The target was the chloroplastic translation initiation factor IF-1 from Lamiales.

Target sequence: MTEQKWIHEGLITESLPNGMFRVQLDNGDVVLGYISGKIRRSFIRILPGDKVKIEGSRYDSTRGRIIYRLPKKDSKDSKKDSKDSKKDSKD

Starting nanobody (both chains numbered sequentially): EVQLQASGGGLVQAGGSLRLSCAASGSNVRMALAAWYRQSPGKERELVAKSIGSIIDYADSVKGRFTISNDAAKNTVDLQMNSLKPEDTAVYYCNAKVIYPPGGNPDIIKVWGQGTQVTVSS

Modelled complex:
Amino acid sequence: MTEQKWIHEGLITESLPNGMFRVQLDNGDVVLGYISGKIRRSFIRILPGDKVKIEGSRYDSTRGRIIYRLPKKDSKDSKKDSKDSKKDSKD
Amino acid sequence: EVQLQASGGGLVQAGGSLRLSCAASGSNVRMALAAWYRQSPGKERELVAKSIGSIIDYADSVKGRFTISNDAAKNTVDLQMNSLKPEDTAVYYCNAKVIYPPGGNPDIIKVWGQGTQVTVSS
């Protein structure tokens, strides 16, 4: 299929069983997200509050594959209100 | 099988109020996204209000008059309609994405409720 994917940013709102997540998309929708094998092998933990890039098929508007976790673009409040909010998140 | 049941419609005079309610029935499920749509004869179905967690969005034509509220614990979403006008006359539908069952292998589906008629007389 030449173009049959969608890609959105999403906010992880809940961890679910079997490595799945409730994901609130930037387009105002909700999907069930699952992590890719690449994320699993990279030891990346996905937690509620994380922002992610998530992709899916136009054939399935209810599920998406989490392809990577986005860096936190925190406000100053996140950095200053908690000393642990800004760990080693910069690469 | 999951069903959405919309209720609370009826006949009301202009300026009056109605409260619509939408509840998931059937198996043990949770609503993840809930919305109210309406459709007048000869027109396309239009979004009225949408609730995703704490994010709420309203159509411009109802802002300030309608209030959506979501109770995740009860699996209900209500639409309080105040200052009703004849142009609010429509069949109102709820729509939700629901998550199948907690603790099991999770799934999510999109469900529409049966419509409830709201008629606003002048």

None of these binders was made or assayed, and all structures and effects on binding are computed predictions.

## Mutant 1

I55R in CDR2, with P106A and D107W in CDR3, was predicted to weaken binding. In the parent sequence, P106 lay against the target's L16, P17, M20 and L32, D107 formed a salt bridge with target R63, and I55 grazed target Q24. The mutant could not be placed reliably. Alanine offers less surface to that hydrophobic patch and tryptophan adds considerable bulk beside it, so either may have contributed.

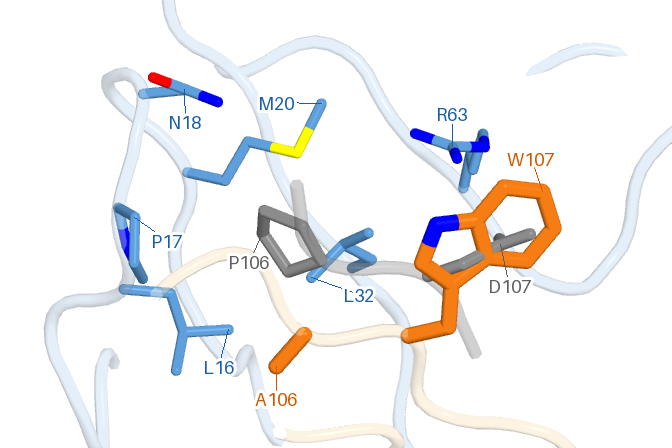
P106A and D107W overlaid on the parent pose near target L16, P17, M20, L32 and R63, with old side chains gray, new ones orange and target residues blue. The close-ups each come from a single predicted structure, whose polar contacts are dashed; the text follows the consensus of the predictions, so the two can differ.

## Mutant 2

The CDR3 swaps G103I, G104V and P106I were computed to be unfavorable. Both glycines had only brushed target P17, and the mutant's binding mode was uncertain. Isoleucine kept position 106 hydrophobic, but glycine and proline favor backbone shapes that β-branched residues adopt poorly, so the loop may have been distorted.

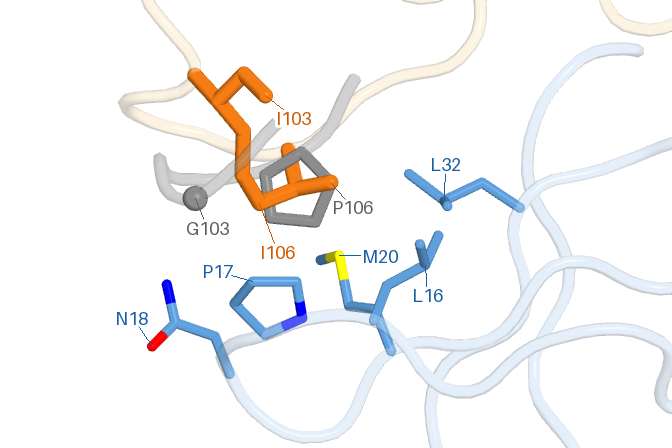
P106I and G103I superposed on the parent pose beside target L16, P17, M20 and L32.

## Mutant 3

Combining I55E in CDR2 with G104P and I108L in CDR3 was expected to reduce affinity. I108 had rested on target V31, L32 and T62, while I55 and G104 made only marginal contacts. No dependable complex emerged, and the old contacts did not explain why, although proline at 104 could have constrained the loop unfavorably.

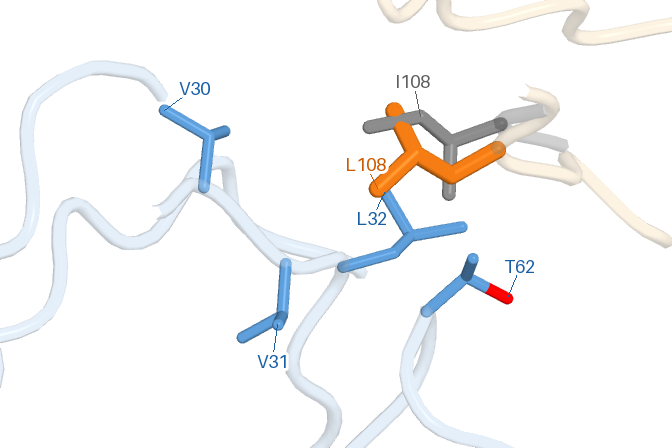
I108L with target V30, V31, L32 and T62.

## Mutant 4

L33T in CDR1, together with N105Y and D107E in CDR3, was predicted to weaken binding. L33 had covered target D29 and V30, N105 had hydrogen-bonded to target N18, and D107 had paired with target R63. Glutamate preserved the charge, but threonine is shorter and more polar than leucine, and tyrosine is much larger than asparagine. With the mutant's pose unresolved, no single cause could be assigned.

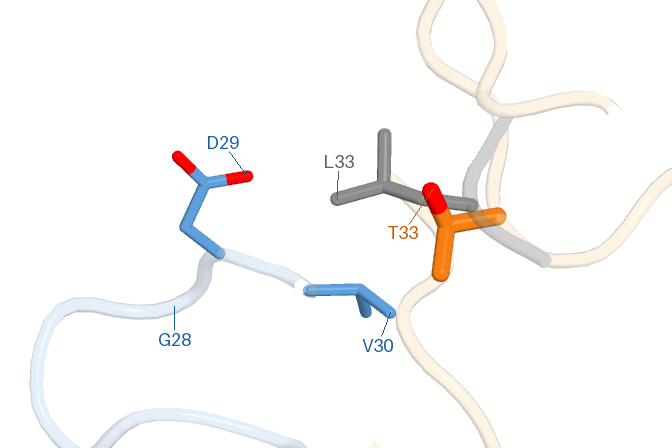
L33T laid onto the parent pose next to target G28, D29 and V30.

## Mutant 5

With K50S and I52W in CDR2 and K97H and N105T in CDR3, the computed effect was unfavorable. K97 had formed a salt bridge with target D29 and hydrogen bonds to the backbone of target V30 and S61. K50 had bonded to the backbone of target G28, and I52 had sat against target Q24, G28 and D29. The model found no convincing arrangement, plausibly because serine and histidine lack lysine's reach and reliable positive charge.

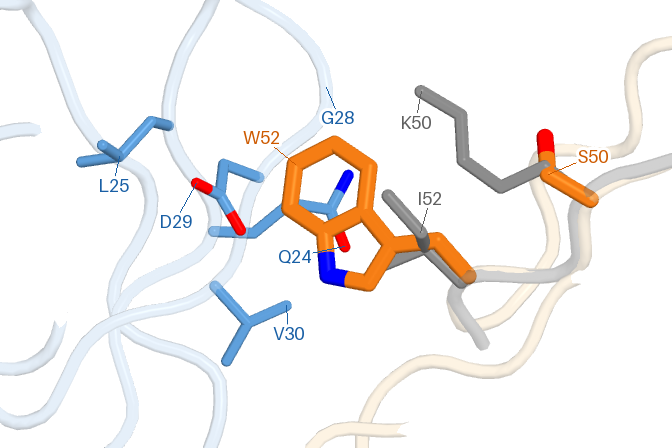
I52W and K50S overlaid on the parent pose near target Q24, G28, D29 and V30.

## Mutant 6

The pair I52M and P106L was expected to reduce affinity. Both swaps preserved hydrophobic character, yet the mutant's position on the target was poorly defined. Hydrophobicity alone therefore seemed insufficient: the fit of residue 52 near target G28, or the rigid ring of P106 against target L16, P17 and M20, may also have mattered.

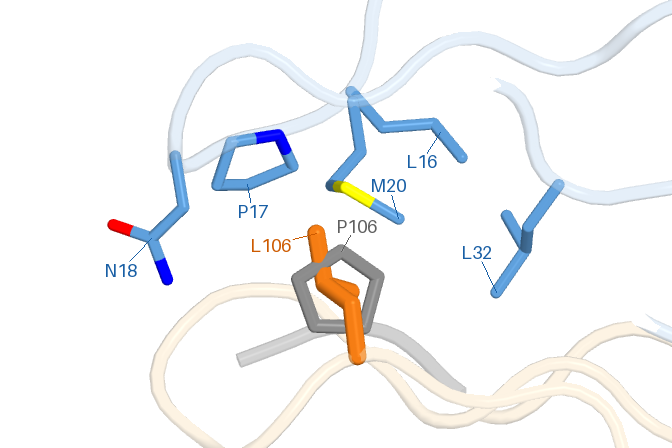
P106L with target L16, P17, M20 and L32.

## Mutant 7

P101I, G104N and D107G, all in CDR3, were predicted to strengthen binding. P101 had made no consistent contact and G104 only a faint one, whereas I101 and N104 both packed against target P17, whose ring suits close nonpolar contact. G107 gave up the salt bridge with target R63 and only skimmed R63 and L32, so that ion pair was evidently dispensable in this combination.

Elsewhere, binder I108 gained contact with target V30, and binder R30 no longer lay close to the like-charged target R22. Added packing and reduced repulsion may both have helped. This mutant became the parent sequence.

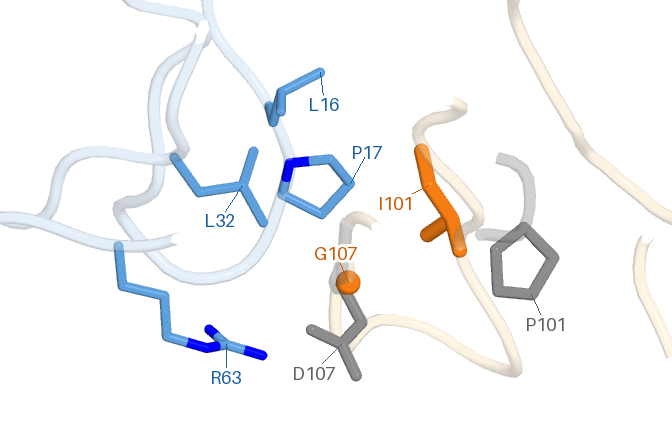
D107G and P101I with target L16, P17, L32 and R63.

## Mutant 8

The CDR3 swaps N104M and I108N were computed to be strongly unfavorable. N104 had lain against target P17, and I108 against target V30, V31, L32 and T62. The mutant had no trustworthy pose. A polar amide at 108 would be a poor match for this largely nonpolar surface, although its effect was not separated from that of N104M.

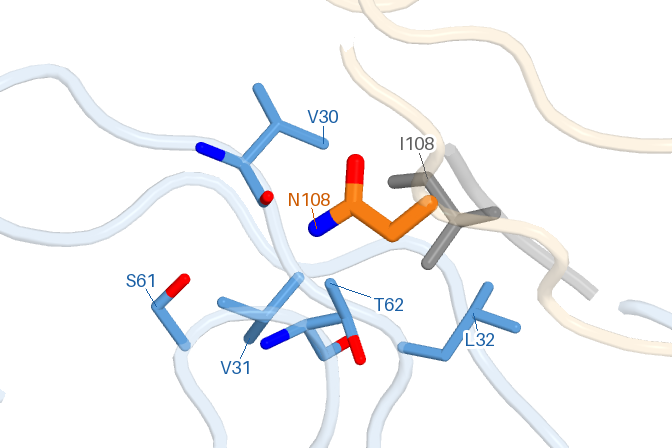
I108N superposed on the parent pose beside target V30, V31, L32, S61 and T62.

## Mutant 9

Introducing I99D, N104I and P106W into CDR3 was expected to reduce affinity sharply. I99 had packed against target R22. Aspartate might in principle pair with that arginine, but it offers little nonpolar surface, and tryptophan may have been too large for the proline's site on target L16, P17 and M20. The complex could not be modelled with confidence.

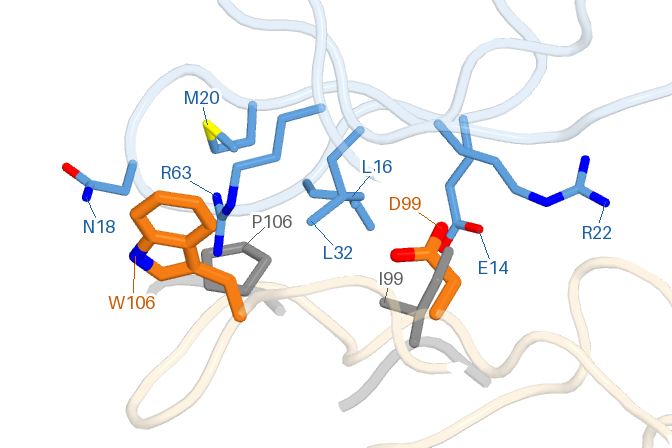
P106W and I99D laid onto the parent pose near target E14, L16, M20, R22 and L32.

## Mutant 10

G53I in CDR2, with I101R and N104K in CDR3, was predicted to weaken binding greatly. Both residues flanking target P17 became long and positively charged, which probably suited its uncharged ring poorly. Isoleucine also added bulk where G53 had just reached target Q24. No reliable binding mode remained to distinguish these explanations.

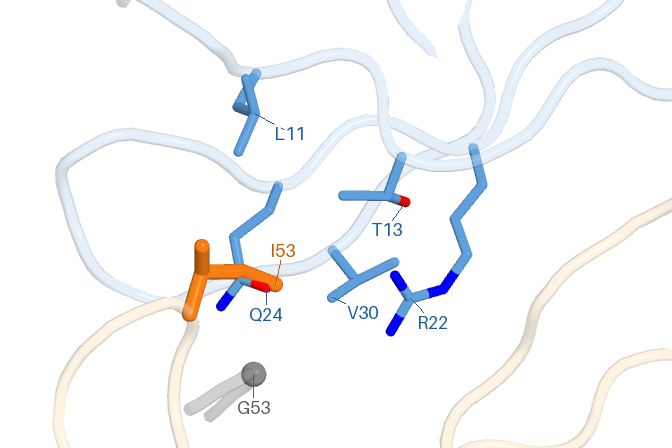
G53I overlaid on the parent pose near target T13, R22, Q24 and V30.

## Mutant 11

For I52R in CDR2 and I99G in CDR3, the computed outcome was markedly unfavorable. I52 had contacted target G28 and I99 target R22, and the mutant's placement was uncertain. Glycine removed the packing side chain at 99 altogether, while arginine may have been too long for position 52 despite the nearby acidic target D29.

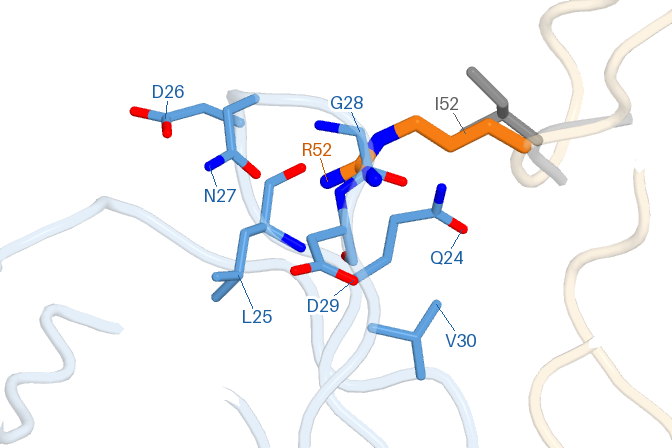
I52R superposed on the parent pose beside target Q24, D26, G28 and D29.

## Mutant 12

A32I, G53Y and P106F, one in each CDR, were expected to reduce affinity substantially. A32 had hydrogen-bonded through its backbone to target R22 while touching target V30, an arrangement that requires close approach. All three swaps enlarged a small residue at the interface, so crowding was a plausible reason why no well-supported pose was found.

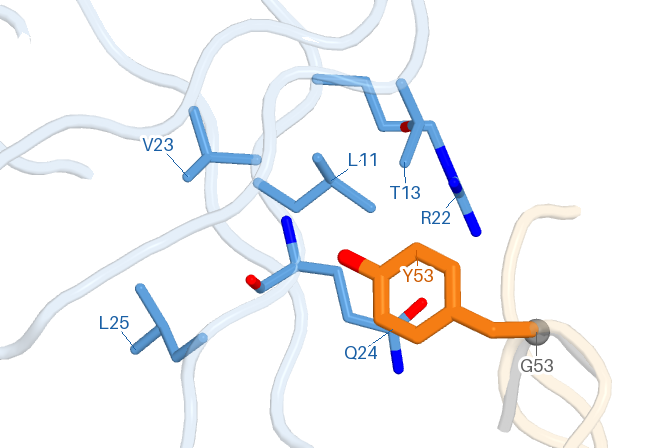
G53Y laid onto the parent pose near target T13, R22, V23 and Q24.

## Mutant 13

G53Q in CDR2, with P106T and I108V in CDR3, was predicted to weaken binding considerably. Threonine brought a hydroxyl to the proline's hydrophobic site, valine shortened the side chain lying on target V31 and L32, and glutamine added bulk near target Q24. The modelled complex was too uncertain to show which change mattered.

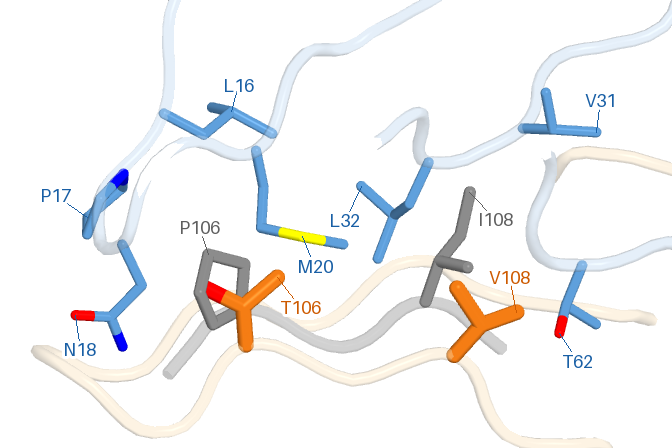
P106T and I108V with target L16, P17, M20, V31, L32 and T62.

## Mutant 14

R30P in CDR1, plus K97D and P106R in CDR3, was computed to be highly unfavorable. The swaps removed the positive partners of target E14 (R30) and target D29 (K97), put an acid where it would probably repel D29, and brought a charge to the hydrophobic site of P106. Consistent with these mismatches, no credible pose was obtained.

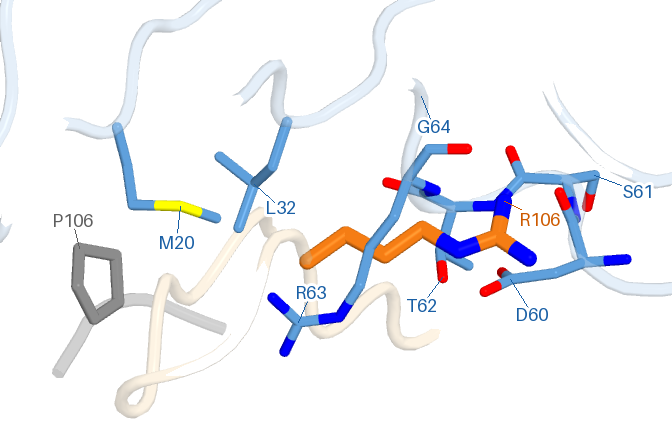
P106R overlaid on the parent pose near target M20, L32, T62 and R63.

## Mutant 15

The CDR3 swaps V98I and I108L were expected to enhance affinity. Residue 98 had no steady contact with the target before or after. L108 retained the packing on target V31, L32 and T62 but lost that on V30. Meanwhile, binder K50 recovered its hydrogen bond to the backbone of target G28, and binder I52 its contact with target Q24, suggesting a small adjustment in how the nanobody sat.

I108L had also appeared in mutant 3, so its companion swaps or the earlier background probably accounted for that predicted loss. Both swaps were carried into the parent sequence.

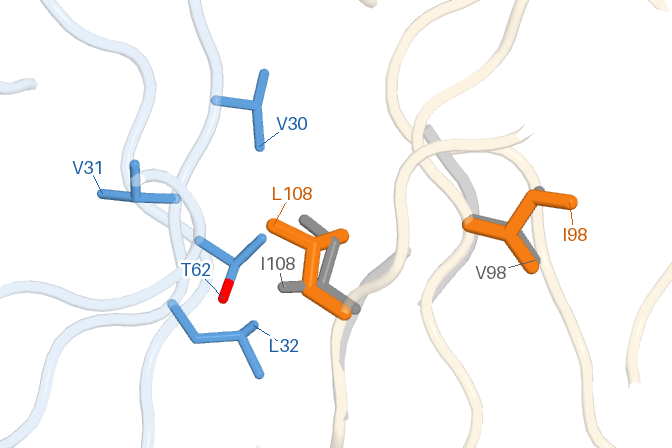
I108L and V98I with target V30, V31, L32 and T62.

## Mutant 16

R30K in CDR1, I52V and D57T in CDR2, and P102R in CDR3 were together predicted to strengthen binding. K30 preserved the salt bridge with target E14. The smaller V52 kept contact with target Q24 but no longer reached G28, and binder A32 gained packing against target R22. Neither 57 nor 102 contacted the target consistently, before or after, so the contacts explained the gain only partly. This mutant replaced the parent sequence.

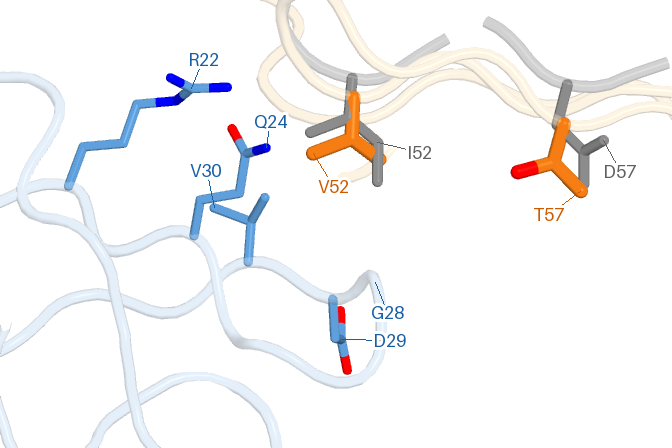
I52V and D57T with target R22, Q24, G28, D29 and V30.

## Mutant 17

A34S in CDR1 and I55R in CDR2 were computed to leave binding essentially unchanged. Residue 34 made no lasting contact in either form. I55 had grazed target Q24, and R55 only brushed Q24 and L25, as expected of a peripheral position. The parent sequence was retained.

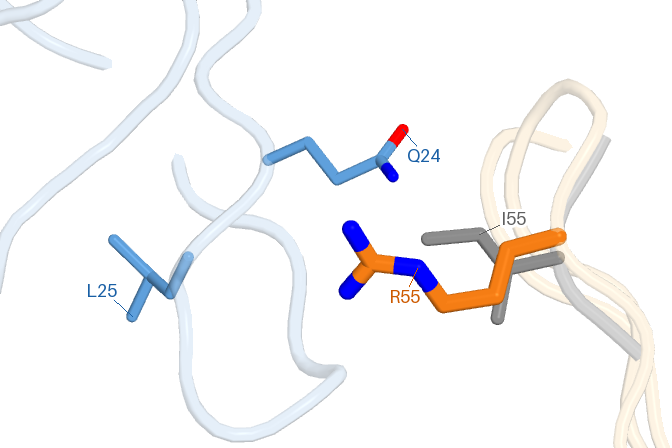
I55R with target Q24 and L25.

## Final design

The best design was mutant 16, which accumulated the swaps of mutants 7, 15 and 16. It was predicted to bind far more strongly than the starting nanobody, and its interface was modelled with moderate confidence.

Final sequence: EVQLQASGGGLVQAGGSLRLSCAASGSNVKMALAAWYRQSPGKERELVAKSVGSIITYADSVKGRFTISNDAAKNTVDLQMNSLKPEDTAVYYCNAKIIYIRGNNPGLIKVWGQGTQVTVSS

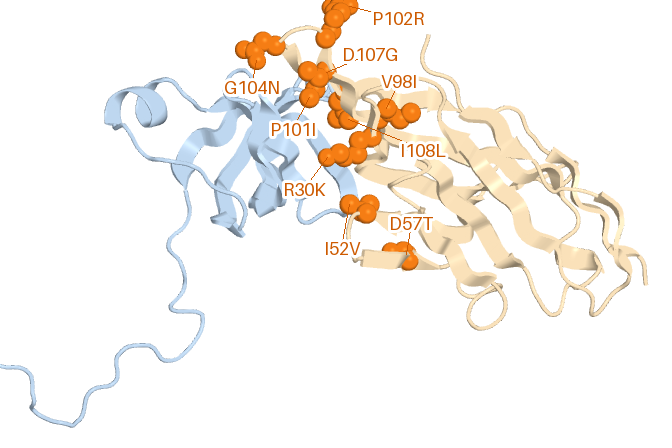
The final complex, with the target pale blue, the binder pale orange and side chains differing from the start as orange spheres.

## What the predictions favor

The predictions favored nonpolar CDR3 side chains across the target's hydrophobic surface: I99 on target L16, R22 and L32, I101 on P17, P106 on L16, P17 and M20, and leucine or isoleucine at 108 on V31, L32 and T62. Every mutant that replaced P106 or I99 was predicted to bind more weakly, although each also carried other swaps.

Around this core, they favored positive binder residues at three sites: lysine or arginine at 30 for target E14, K97 for target D29 and the backbone of V30 and S61, and K50 for the backbone of target G28. Compact binder residues suited the target's R22, Q24 and V30, namely A32, G53 and valine or isoleucine at 52. The best design also had N104 and G107, and needed no salt bridge to target R63.

Because no swap was examined alone, the cautions are inferences. The predictions argued against polar or charged residues at binder positions 99, 101, 106 and 108, added bulk at 32, 52 and 53, and loss of the positive charges facing target E14 and D29.